# Nanobody variants against a DUF448 domain-containing protein

The target is a DUF448 domain-containing protein from the Terrabacteria group.

Target sequence: MTKKVPIRTCIACRASSDKRTLVRFVCGADGVVALDASGKMAGRGAYVCADEACFAKACEKRLLGGRLRTKVGNDDYERLRADFDAYMRTSSAASAGDR

Starting nanobody, numbered sequentially along the chain: QVQLVESGGGLVQAGGSLRLSCAASGFGFSPYVYRWYRQAPGKEREWVAAINFEFPSVYYADSVKGRFTISRDNAKNTVYLQMNSLKPEDTAVYYCNVFLFWNVPDADVYWGQGTQVTVSA

Predicted complex (target, then binder):
């Protein structure tokens, strides 16, 4: 029996998860979209490259709301930008500077 | 054990100011994002502001931009929310919340107990 790992696609640039690191966003039970770094949150996911340009495009084109079937307003995108920026800094620092 | 303690709330007249504090303890890693939320009676909790712990970026909801300032004191592991030009619409229980490093199990989101801010007309 082969372990199956789904291929996901960035909603901004359509790159596949086998070629890019993607960040998962999920709409929680309370209707609030969150960055799901652990992959443990239940629900429909939207995936964006771990890349400033892709996240900026997702915000500019407001791509999360349609994909997650919930309202995602200006304040939600700004809140998620804070989390995304932290993800980018800590993921890069952990990989590059761990030694 | 992770703990977040908010303080600094109170009763103030419209146009006044308050400074809220969020003291954090018990983390194995420093939180990466500190957030302030608020919840008025009968309304859903709403995000107010955030600060990146490692990088001094600050983020604000539209309704508080220009009036609220988020800041931090890394030595005390404490985050502040300076609230100026307060309006009755700012009346709420204010909560601080953290986003921890995501490779730490069960440490995605922690909440404090909240501090009441009441702005009289």
């Amino acid at each position: 029996m082969t372990k199956k790992v789904p291929i996901r696609t960035c909603i901004a640039c359509r790159a596949s998860s086998d070629k890019r690191t993607l960040v998962r966003f999920v709409c929680g039970a309370d209707g609030v979209v969150a960055l799901d770094a652990s992959g443990k949150m239940a629900g429909r996911g939207a995936y964006v490259c771990a890349d400033e340009a892709c996240f900026a495009k997702a915000c500019e084109k407001r791509l999360l709301g349609g994909r997650l079937r919930t309202k995602v307003g200006n304040d939600d995108y700004e809140r998620l930008r804070a989390d995304f920026d932290a993800y980018m800094r800590t993921s890069s620092a952990a990989s590059a500077g761990d030694r | 054990q992770v703990q977040l303690v908010e303080s600094g709330g109170g009763l103030v007249q419209a146009g006044g100011s308050l400074r809220l504090s969020c003291a954090a303890s018990g983390f194995g890693f420093s939180p990466y994002v500190y957030r302030w939320y608020r919840q008025a009676p009968g309304k859903e909790r709403e995000w107010v502001a955030a600060i990146n712990f490692e990088f001094p970026s600050v983020y604000y909801a539209d309704s508080v931009k220009g009036r609220f300032t988020i800041s931090r004191d890394n030595a005390k592991n404490t985050v502040y929310l300076q609230m100026n030009s307060l309006k009755p619409e700012d009346t709420a229980v204010y909560y601080c919340n953290v986003f921890l490093f995501w490779n730490v199990p069960d440490a995605d989101v922690y909440w404090g107990q909240g501090t009441q801010v009441t702005v009289s007309a």

All structures and outcomes here are computed predictions, not measurements.

## Y32G/Y59D/F99M

Q: What happens when three binder aromatics become glycine, aspartate and methionine?

A: Y32G/Y59D/F99M ranks far worse than the starting design. Originally, binder Tyr59 lies against the target helix at Glu78, Arg81 and Ala82 and hydrogen-bonds to its Asp85. Binder Tyr32 meets target Thr90, and binder Phe99 meets target Leu35 and Asp83. The variant cannot be placed reliably, so its contacts are unknown. Losing the rings and bringing aspartate near target acids are both plausible costs.

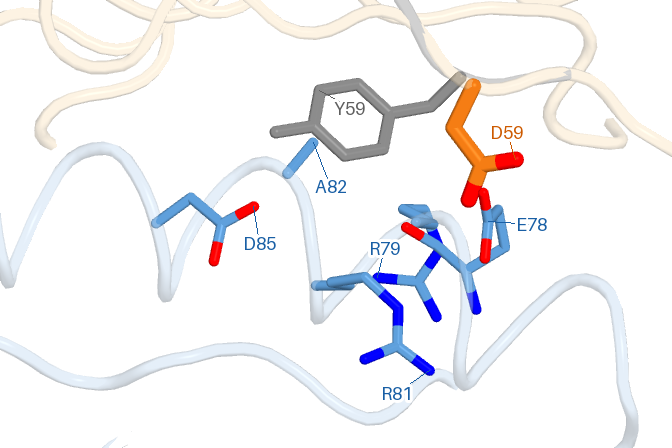
Y59D on the earlier pose near target Glu78 and Asp85, with the old side chain gray, the new one orange and target residues blue. Throughout, dashed lines are the polar contacts of just the one model drawn; the text follows the consensus of the predictions, so the two can differ.

## N52Y/F99N

Q: What if the binder gains a ring in CDR2 and gives one up in CDR3?

A: N52Y/F99N is expected to be a much weaker binder than the start, and its pose is uncertain. Binder Asn52 only grazes target Ala82, Asp85 and Ala86, but tyrosine may be too large for that space. Small, polar Asn99 probably cannot cover target Leu35 as phenylalanine does.

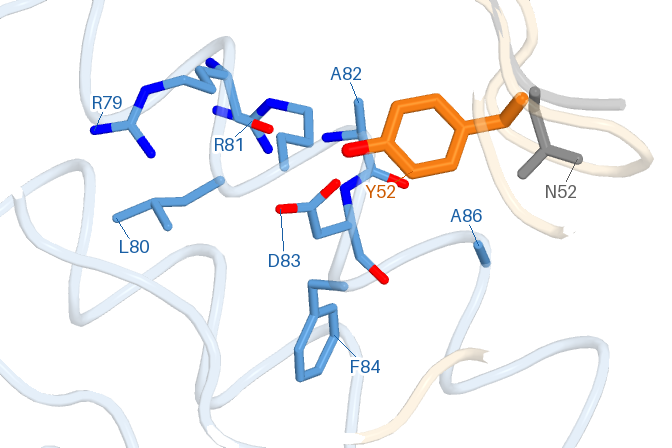
N52Y on the earlier pose, beside target Ala82 and Ala86.

## Y59F/F99K/D108E

Q: How does the binder fare with no hydroxyl at 59, lysine at 99 and a longer acid at 108?

A: Y59F/F99K/D108E ranks far below the start, with no dependable pose. Phenylalanine cannot make binder Tyr59's hydrogen bond to target Asp85. Lysine might pair with target Asp83, but would put a charge beside the target's nonpolar Leu35. Binder Asp108 has no consistent contact to lose.

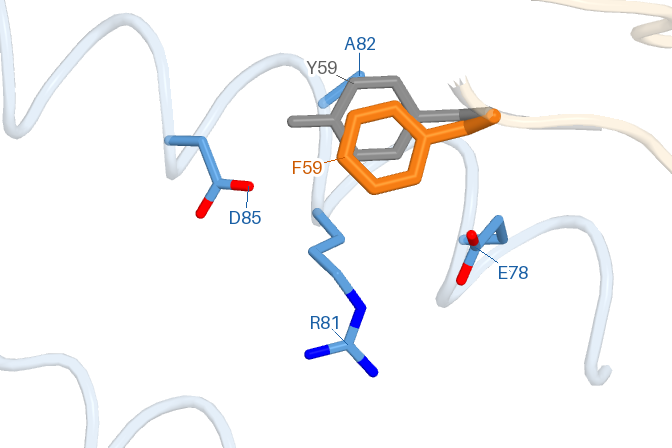
Y59F on the earlier pose, with target Ala82 and Asp85.

## Y59H/F101H/W102Y

Q: What comes of exchanging three binder rings for smaller ones?

A: Y59H/F101H/W102Y also ranks far worse than the start, and its placement is unresolved. The more polar histidines may cover less of the target helix at binder position 59, and less of target Thr90 at 101. Binder Trp102 has no regular target partner in the starting design.

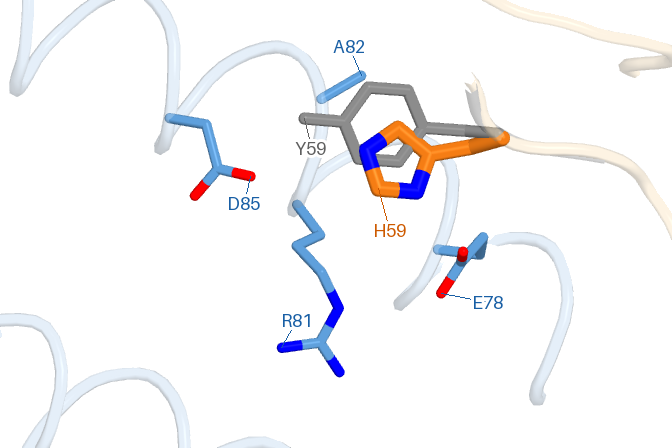
Y59H on the earlier pose, facing target Glu78 and Arg81.

## V33L/E54A/Y59H

Q: And if binder His59 comes with leucine at 33 and alanine at 54?

A: Much weaker binding than the start's is predicted for V33L/E54A/Y59H, and no clear pose emerges. Binder Val33 rests on target Ala82, where leucine could crowd the helix, while binder Glu54 only brushes target Arg89. Both His59 variants fare badly, which casts suspicion on that replacement without isolating it.

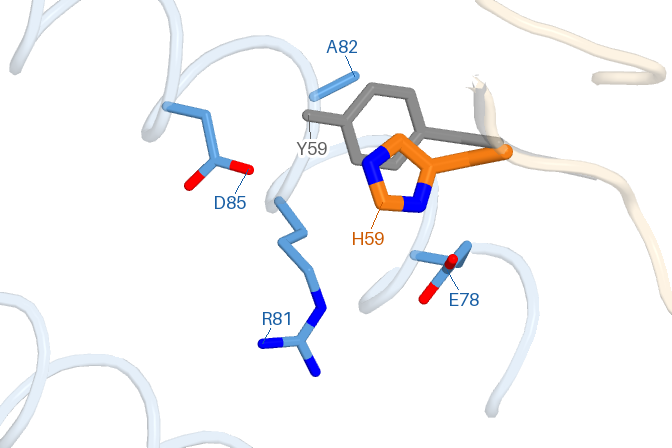
Y59H on the earlier pose, next to target Ala82 and Asp85.

## N52I/F55D

Q: What do isoleucine at 52 and aspartate at 55 do in the binder's CDR2?

A: N52I/F55D ranks better than the start and becomes the best design so far. Where binder Asn52 hardly reached the helix, Ile52 sits against target Asp85, Ala86 and Arg89. Binder Asp55 keeps Phe55's contact with target Arg89 and adds a backbone hydrogen bond. Elsewhere, binder Tyr59 settles against target Asp85, while binder Val33 eases off target Ala82.

A branched hydrocarbon plausibly suits the alanine surface, and an acid suits the arginine, but their contributions cannot be separated. Both replacements are carried forward.

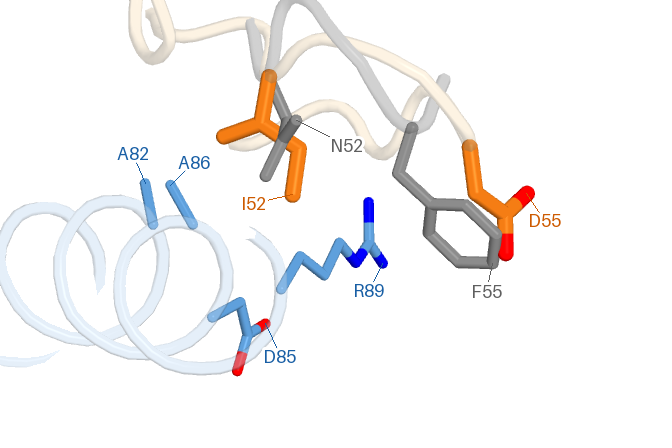
N52I/F55D with target Asp85, Ala86 and Arg89.

## Y32H/S57T

Q: What follows from histidine at binder position 32 and threonine at 57?

A: Y32H/S57T ranks about level with the best design so far and is not kept. Binder His32 still touches target Thr90, and binder Thr57, retaining serine's hydroxyl, still hydrogen-bonds to target Arg89. These preserved roles may explain the tie, although binder Asp108 approaches the like-charged target Asp36 and binder Tyr59 fits less closely against target Asp85.

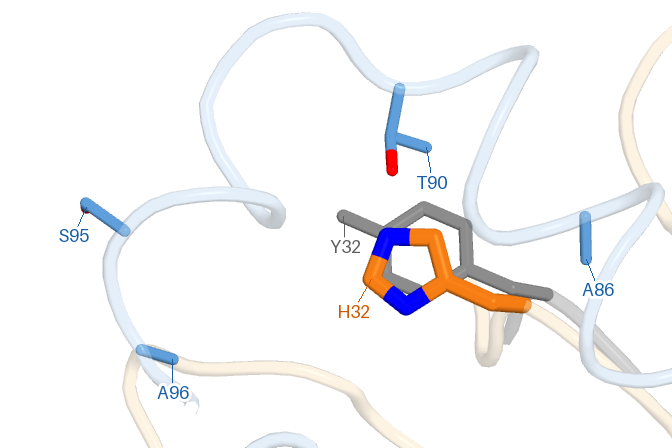
Y32H near target Ala86 and Thr90.

## Y32D/W102Y

Q: How about aspartate at binder position 32 and tyrosine at 102?

A: The ranking hardly moves with Y32D/W102Y, so neither replacement is adopted. Binder Asp32 trades ring contact with target Thr90 for a hydrogen bond. Binder Trp102, which now leans on target Tyr87 and hydrogen-bonds to target Thr90, gives way to a tyrosine against target Ser91. This end of the helix seems to accept several arrangements.

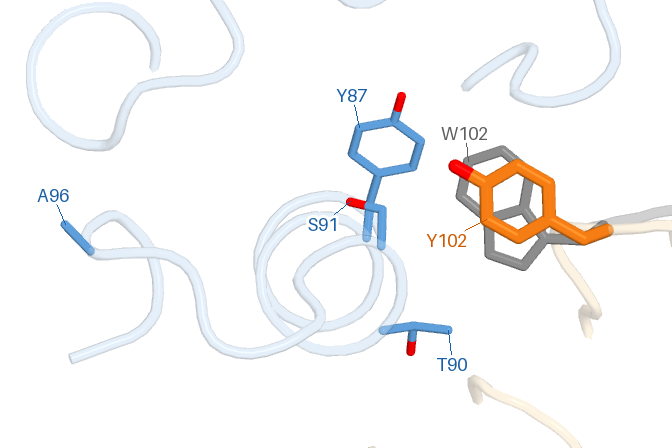
W102Y with target Tyr87, Thr90 and Ser91.

## Y32I/Y59L

Q: What if two binder tyrosines become aliphatic?

A: Y32I/Y59L ranks far worse than the best design so far and has no trustworthy pose. Leucine offers neither binder Tyr59's flat face for the helix nor its hydroxyl for target Asp85. Binder position 32, beside target Thr90, has tolerated other changes, so Y59L is the likelier cause, though isoleucine may contribute.

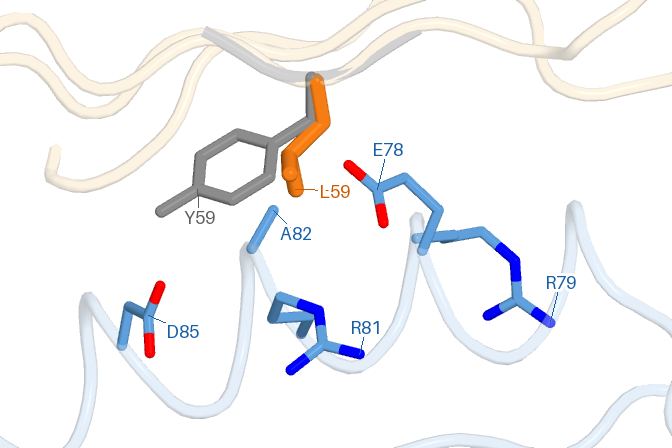
Y59L on the earlier pose, along target Glu78, Ala82 and Asp85.

## V33H/F101Y

Q: What is the effect of histidine at binder position 33 and an added hydroxyl at 101?

A: V33H/F101Y is expected to be a far weaker binder than the best design so far, and its position on the target is unclear. Binder Val33 skims target Ala82, Asp83 and Ala86, perhaps leaving no room for a ring. Binder Phe101 nestles among target Ala37, Ala86, Tyr87 and Thr90, where a hydroxyl could be buried without a partner.

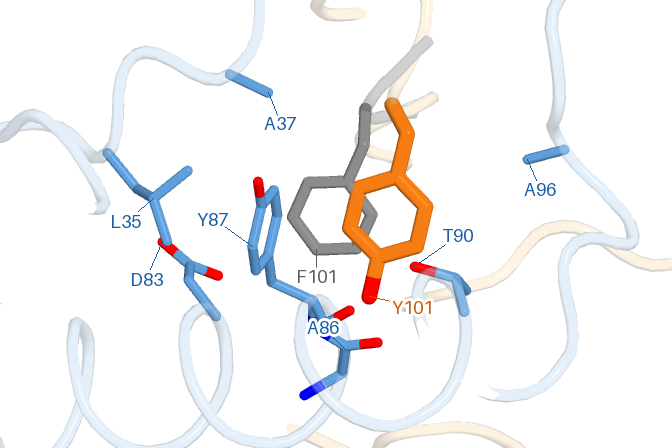
F101Y on the earlier pose, among target Ala37, Ala86, Tyr87 and Thr90.

## Y59L/F101L

Q: How does leucine do at both binder positions 59 and 101?

A: Y59L/F101L falls far below the best design so far, with no reliable contacts to inspect. Leucine is hydrophobic but smaller than either ring, suggesting that shape matters around target Ala82 or Tyr87. Removing the hydroxyl that bonds to target Asp85 could also account for the drop.

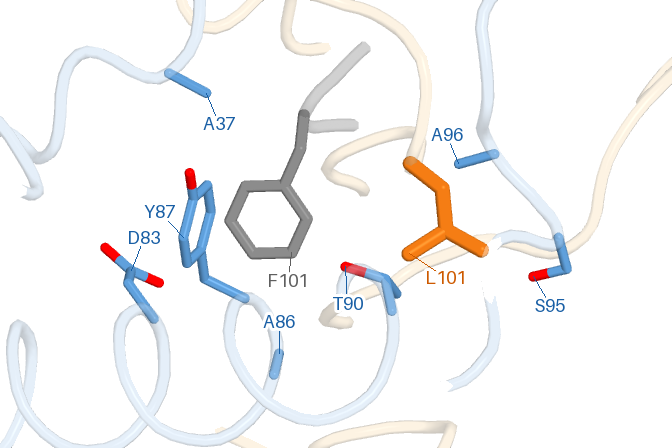
F101L on the earlier pose, near target Ala86, Tyr87 and Thr90.

## I52V/Y59V/F99T

Q: What happens with small, branched side chains at binder positions 52, 59 and 99?

A: Against the best design so far, I52V/Y59V/F99T ranks far worse and yields no settled pose. Each replacement shortens a side chain that reaches the target helix between Glu78 and Arg89, so lost surface contact is a reasonable explanation.

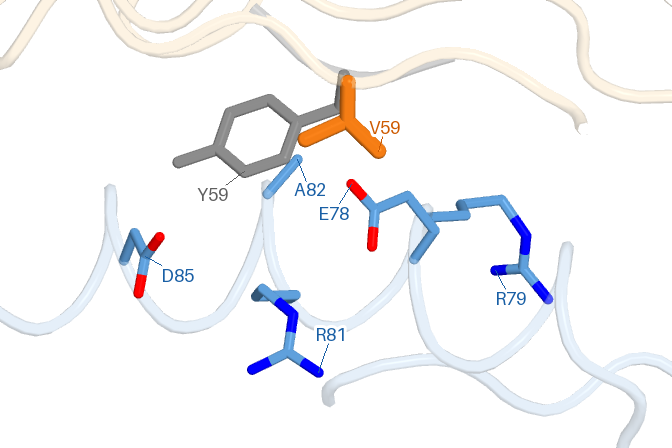
Y59V on the earlier pose, opposite target Glu78, Arg81 and Ala82.

## V104R/P105R/D108E

Q: What do two arginines and a glutamate do in the binder's CDR3?

A: V104R/P105R/D108E is expected to be a stronger binder and becomes the best design so far. None of the old residues contacts the target consistently. Binder Arg104 now hydrogen-bonds to the backbone of target Tyr87, Met88 and Thr90 and lies along target Tyr87, Thr90 and Ser92. Binder Arg105 only grazes target Ala37 and Ser38, and binder Glu108 finds no lasting partner. Binder Val33 regains target Ala82, while binder Tyr59 and Phe101 lose close packing with target Asp85 and Ala37, respectively.

A helix's C-terminal end exposes carbonyl oxygens, which suit a long, positive hydrogen-bond donor. That points to Arg104 without isolating it. All three replacements are carried forward.

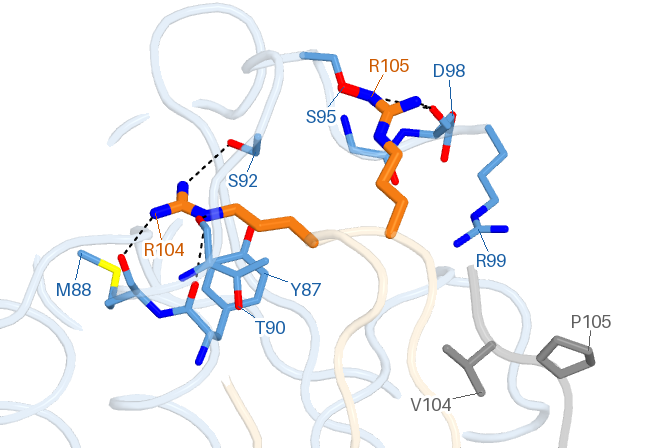
V104R/P105R near target Tyr87, Met88, Thr90 and Ser92, with the old binder laid onto the new pose.

## P31L/D55F

Q: What if binder position 31 becomes leucine and 55 returns to phenylalanine?

A: P31L/D55F roughly ties with the best design so far and is left behind. Binder Pro31 touches target Thr90, and leucine also reaches target Ala86 and Arg89. Binder Phe55 stays against that arginine but gives up Asp55's backbone hydrogen bond and the salt bridge it has by now formed. Binder Ile52 loses its contact there too. The new packing may offset these losses.

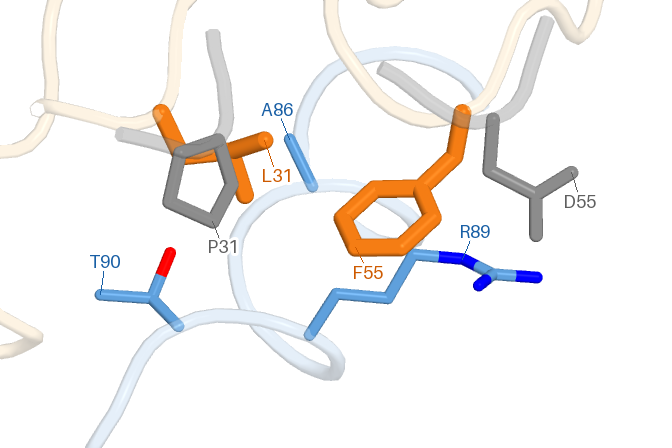
P31L/D55F with target Ala86, Arg89 and Thr90.

## R104K/A107L

Q: How does the binder respond to lysine at 104 and leucine at 107?

A: R104K/A107L ranks worse than the best design so far. Binder Lys104 keeps hydrogen bonds to the backbone of target Tyr87 and Thr90, but loses the bond to target Met88 and the contact with target Ser92. Binder Leu107 presses against target Ala37, which alanine scarcely reached. Arginine's broad guanidinium group probably spans the helix end better than lysine's amine, though a cost from leucine cannot be excluded.

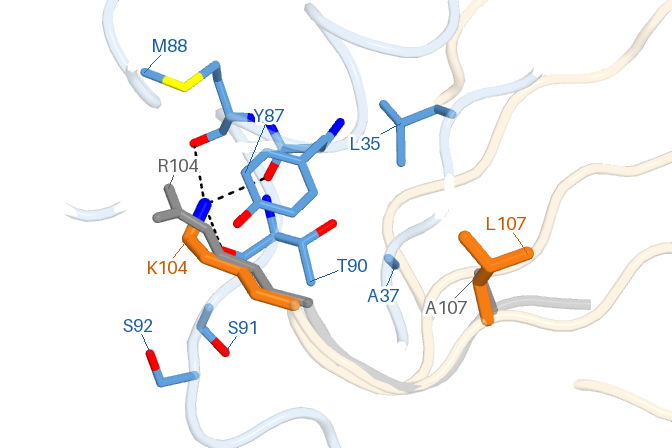
R104K/A107L with target Ala37, Tyr87, Met88 and Thr90.

## S57D/Y59D/N103K

Q: What results from two more acids in the binder's CDR2 and a lysine in CDR3?

A: S57D/Y59D/N103K is expected to bind far more weakly than the best design so far, and cannot be positioned with confidence. Binder Ser57 and Asn103 only lightly touch target Arg89 and Thr90, respectively. The likelier cost is exchanging binder Tyr59's ring and hydroxyl for a negative charge near target Glu78 and Asp85.

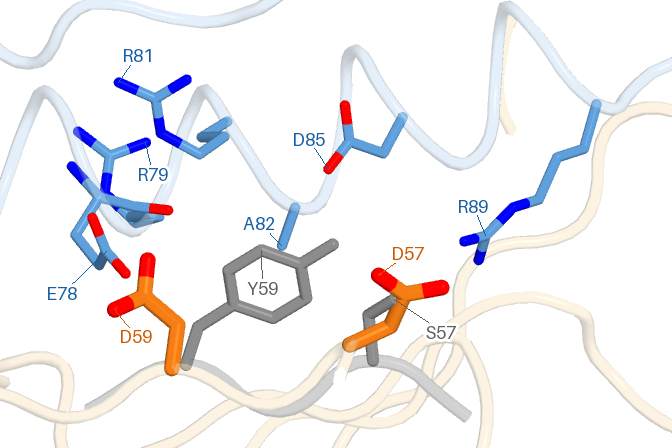
S57D/Y59D on the earlier pose, near target Glu78, Asp85 and Arg89.

## N52I/F55D/V104R/P105R/D108E

The best design overall carries these five replacements. It ranks far better than the start, and its interface is predicted with confidence.

Final sequence: QVQLVESGGGLVQAGGSLRLSCAASGFGFSPYVYRWYRQAPGKEREWVAAIIFEDPSVYYADSVKGRFTISRDNAKNTVYLQMNSLKPEDTAVYYCNVFLFWNRRDAEVYWGQGTQVTVSA

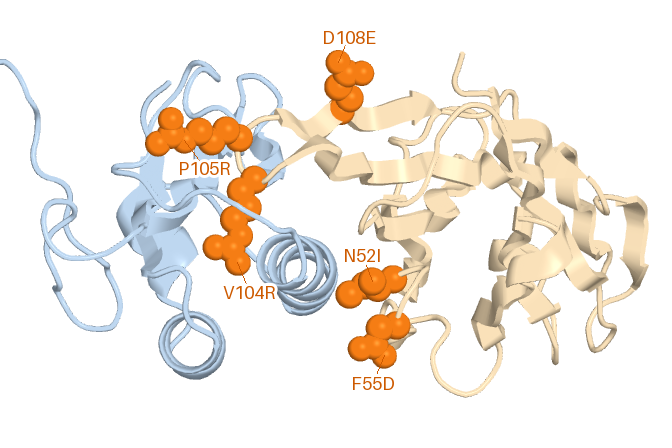
The whole final complex, with the target pale blue, the binder pale orange and side chains that differ from the start as orange spheres.

## What this target wants from a binder

The predictions favor aromatic rings along the target helix: binder Tyr59 over target Glu78, Arg81 and Ala82 with its hydroxyl at Asp85, binder Phe99 at target Leu35 and Asp83, and binder Phe101 among target Leu35, Ala86, Tyr87 and Thr90. Binder Arg35 forms a salt bridge with target Asp83, and binder Trp47 covers target Asp75, Glu78 and Arg79, though neither is varied.

Toward the helix end, they favor hydrophobic binder Ile52 near target Ala86 together with acidic binder Asp55 at target Arg89, and binder Arg104 donating hydrogen bonds to the target backbone. Binder positions 31, 32, 55, 57 and 102 appear to allow some variation.

They argue against replacing binder Tyr59, Phe99 or Phe101, or enlarging binder Val33. Every variant that does so ranks far worse, although each also carries other replacements.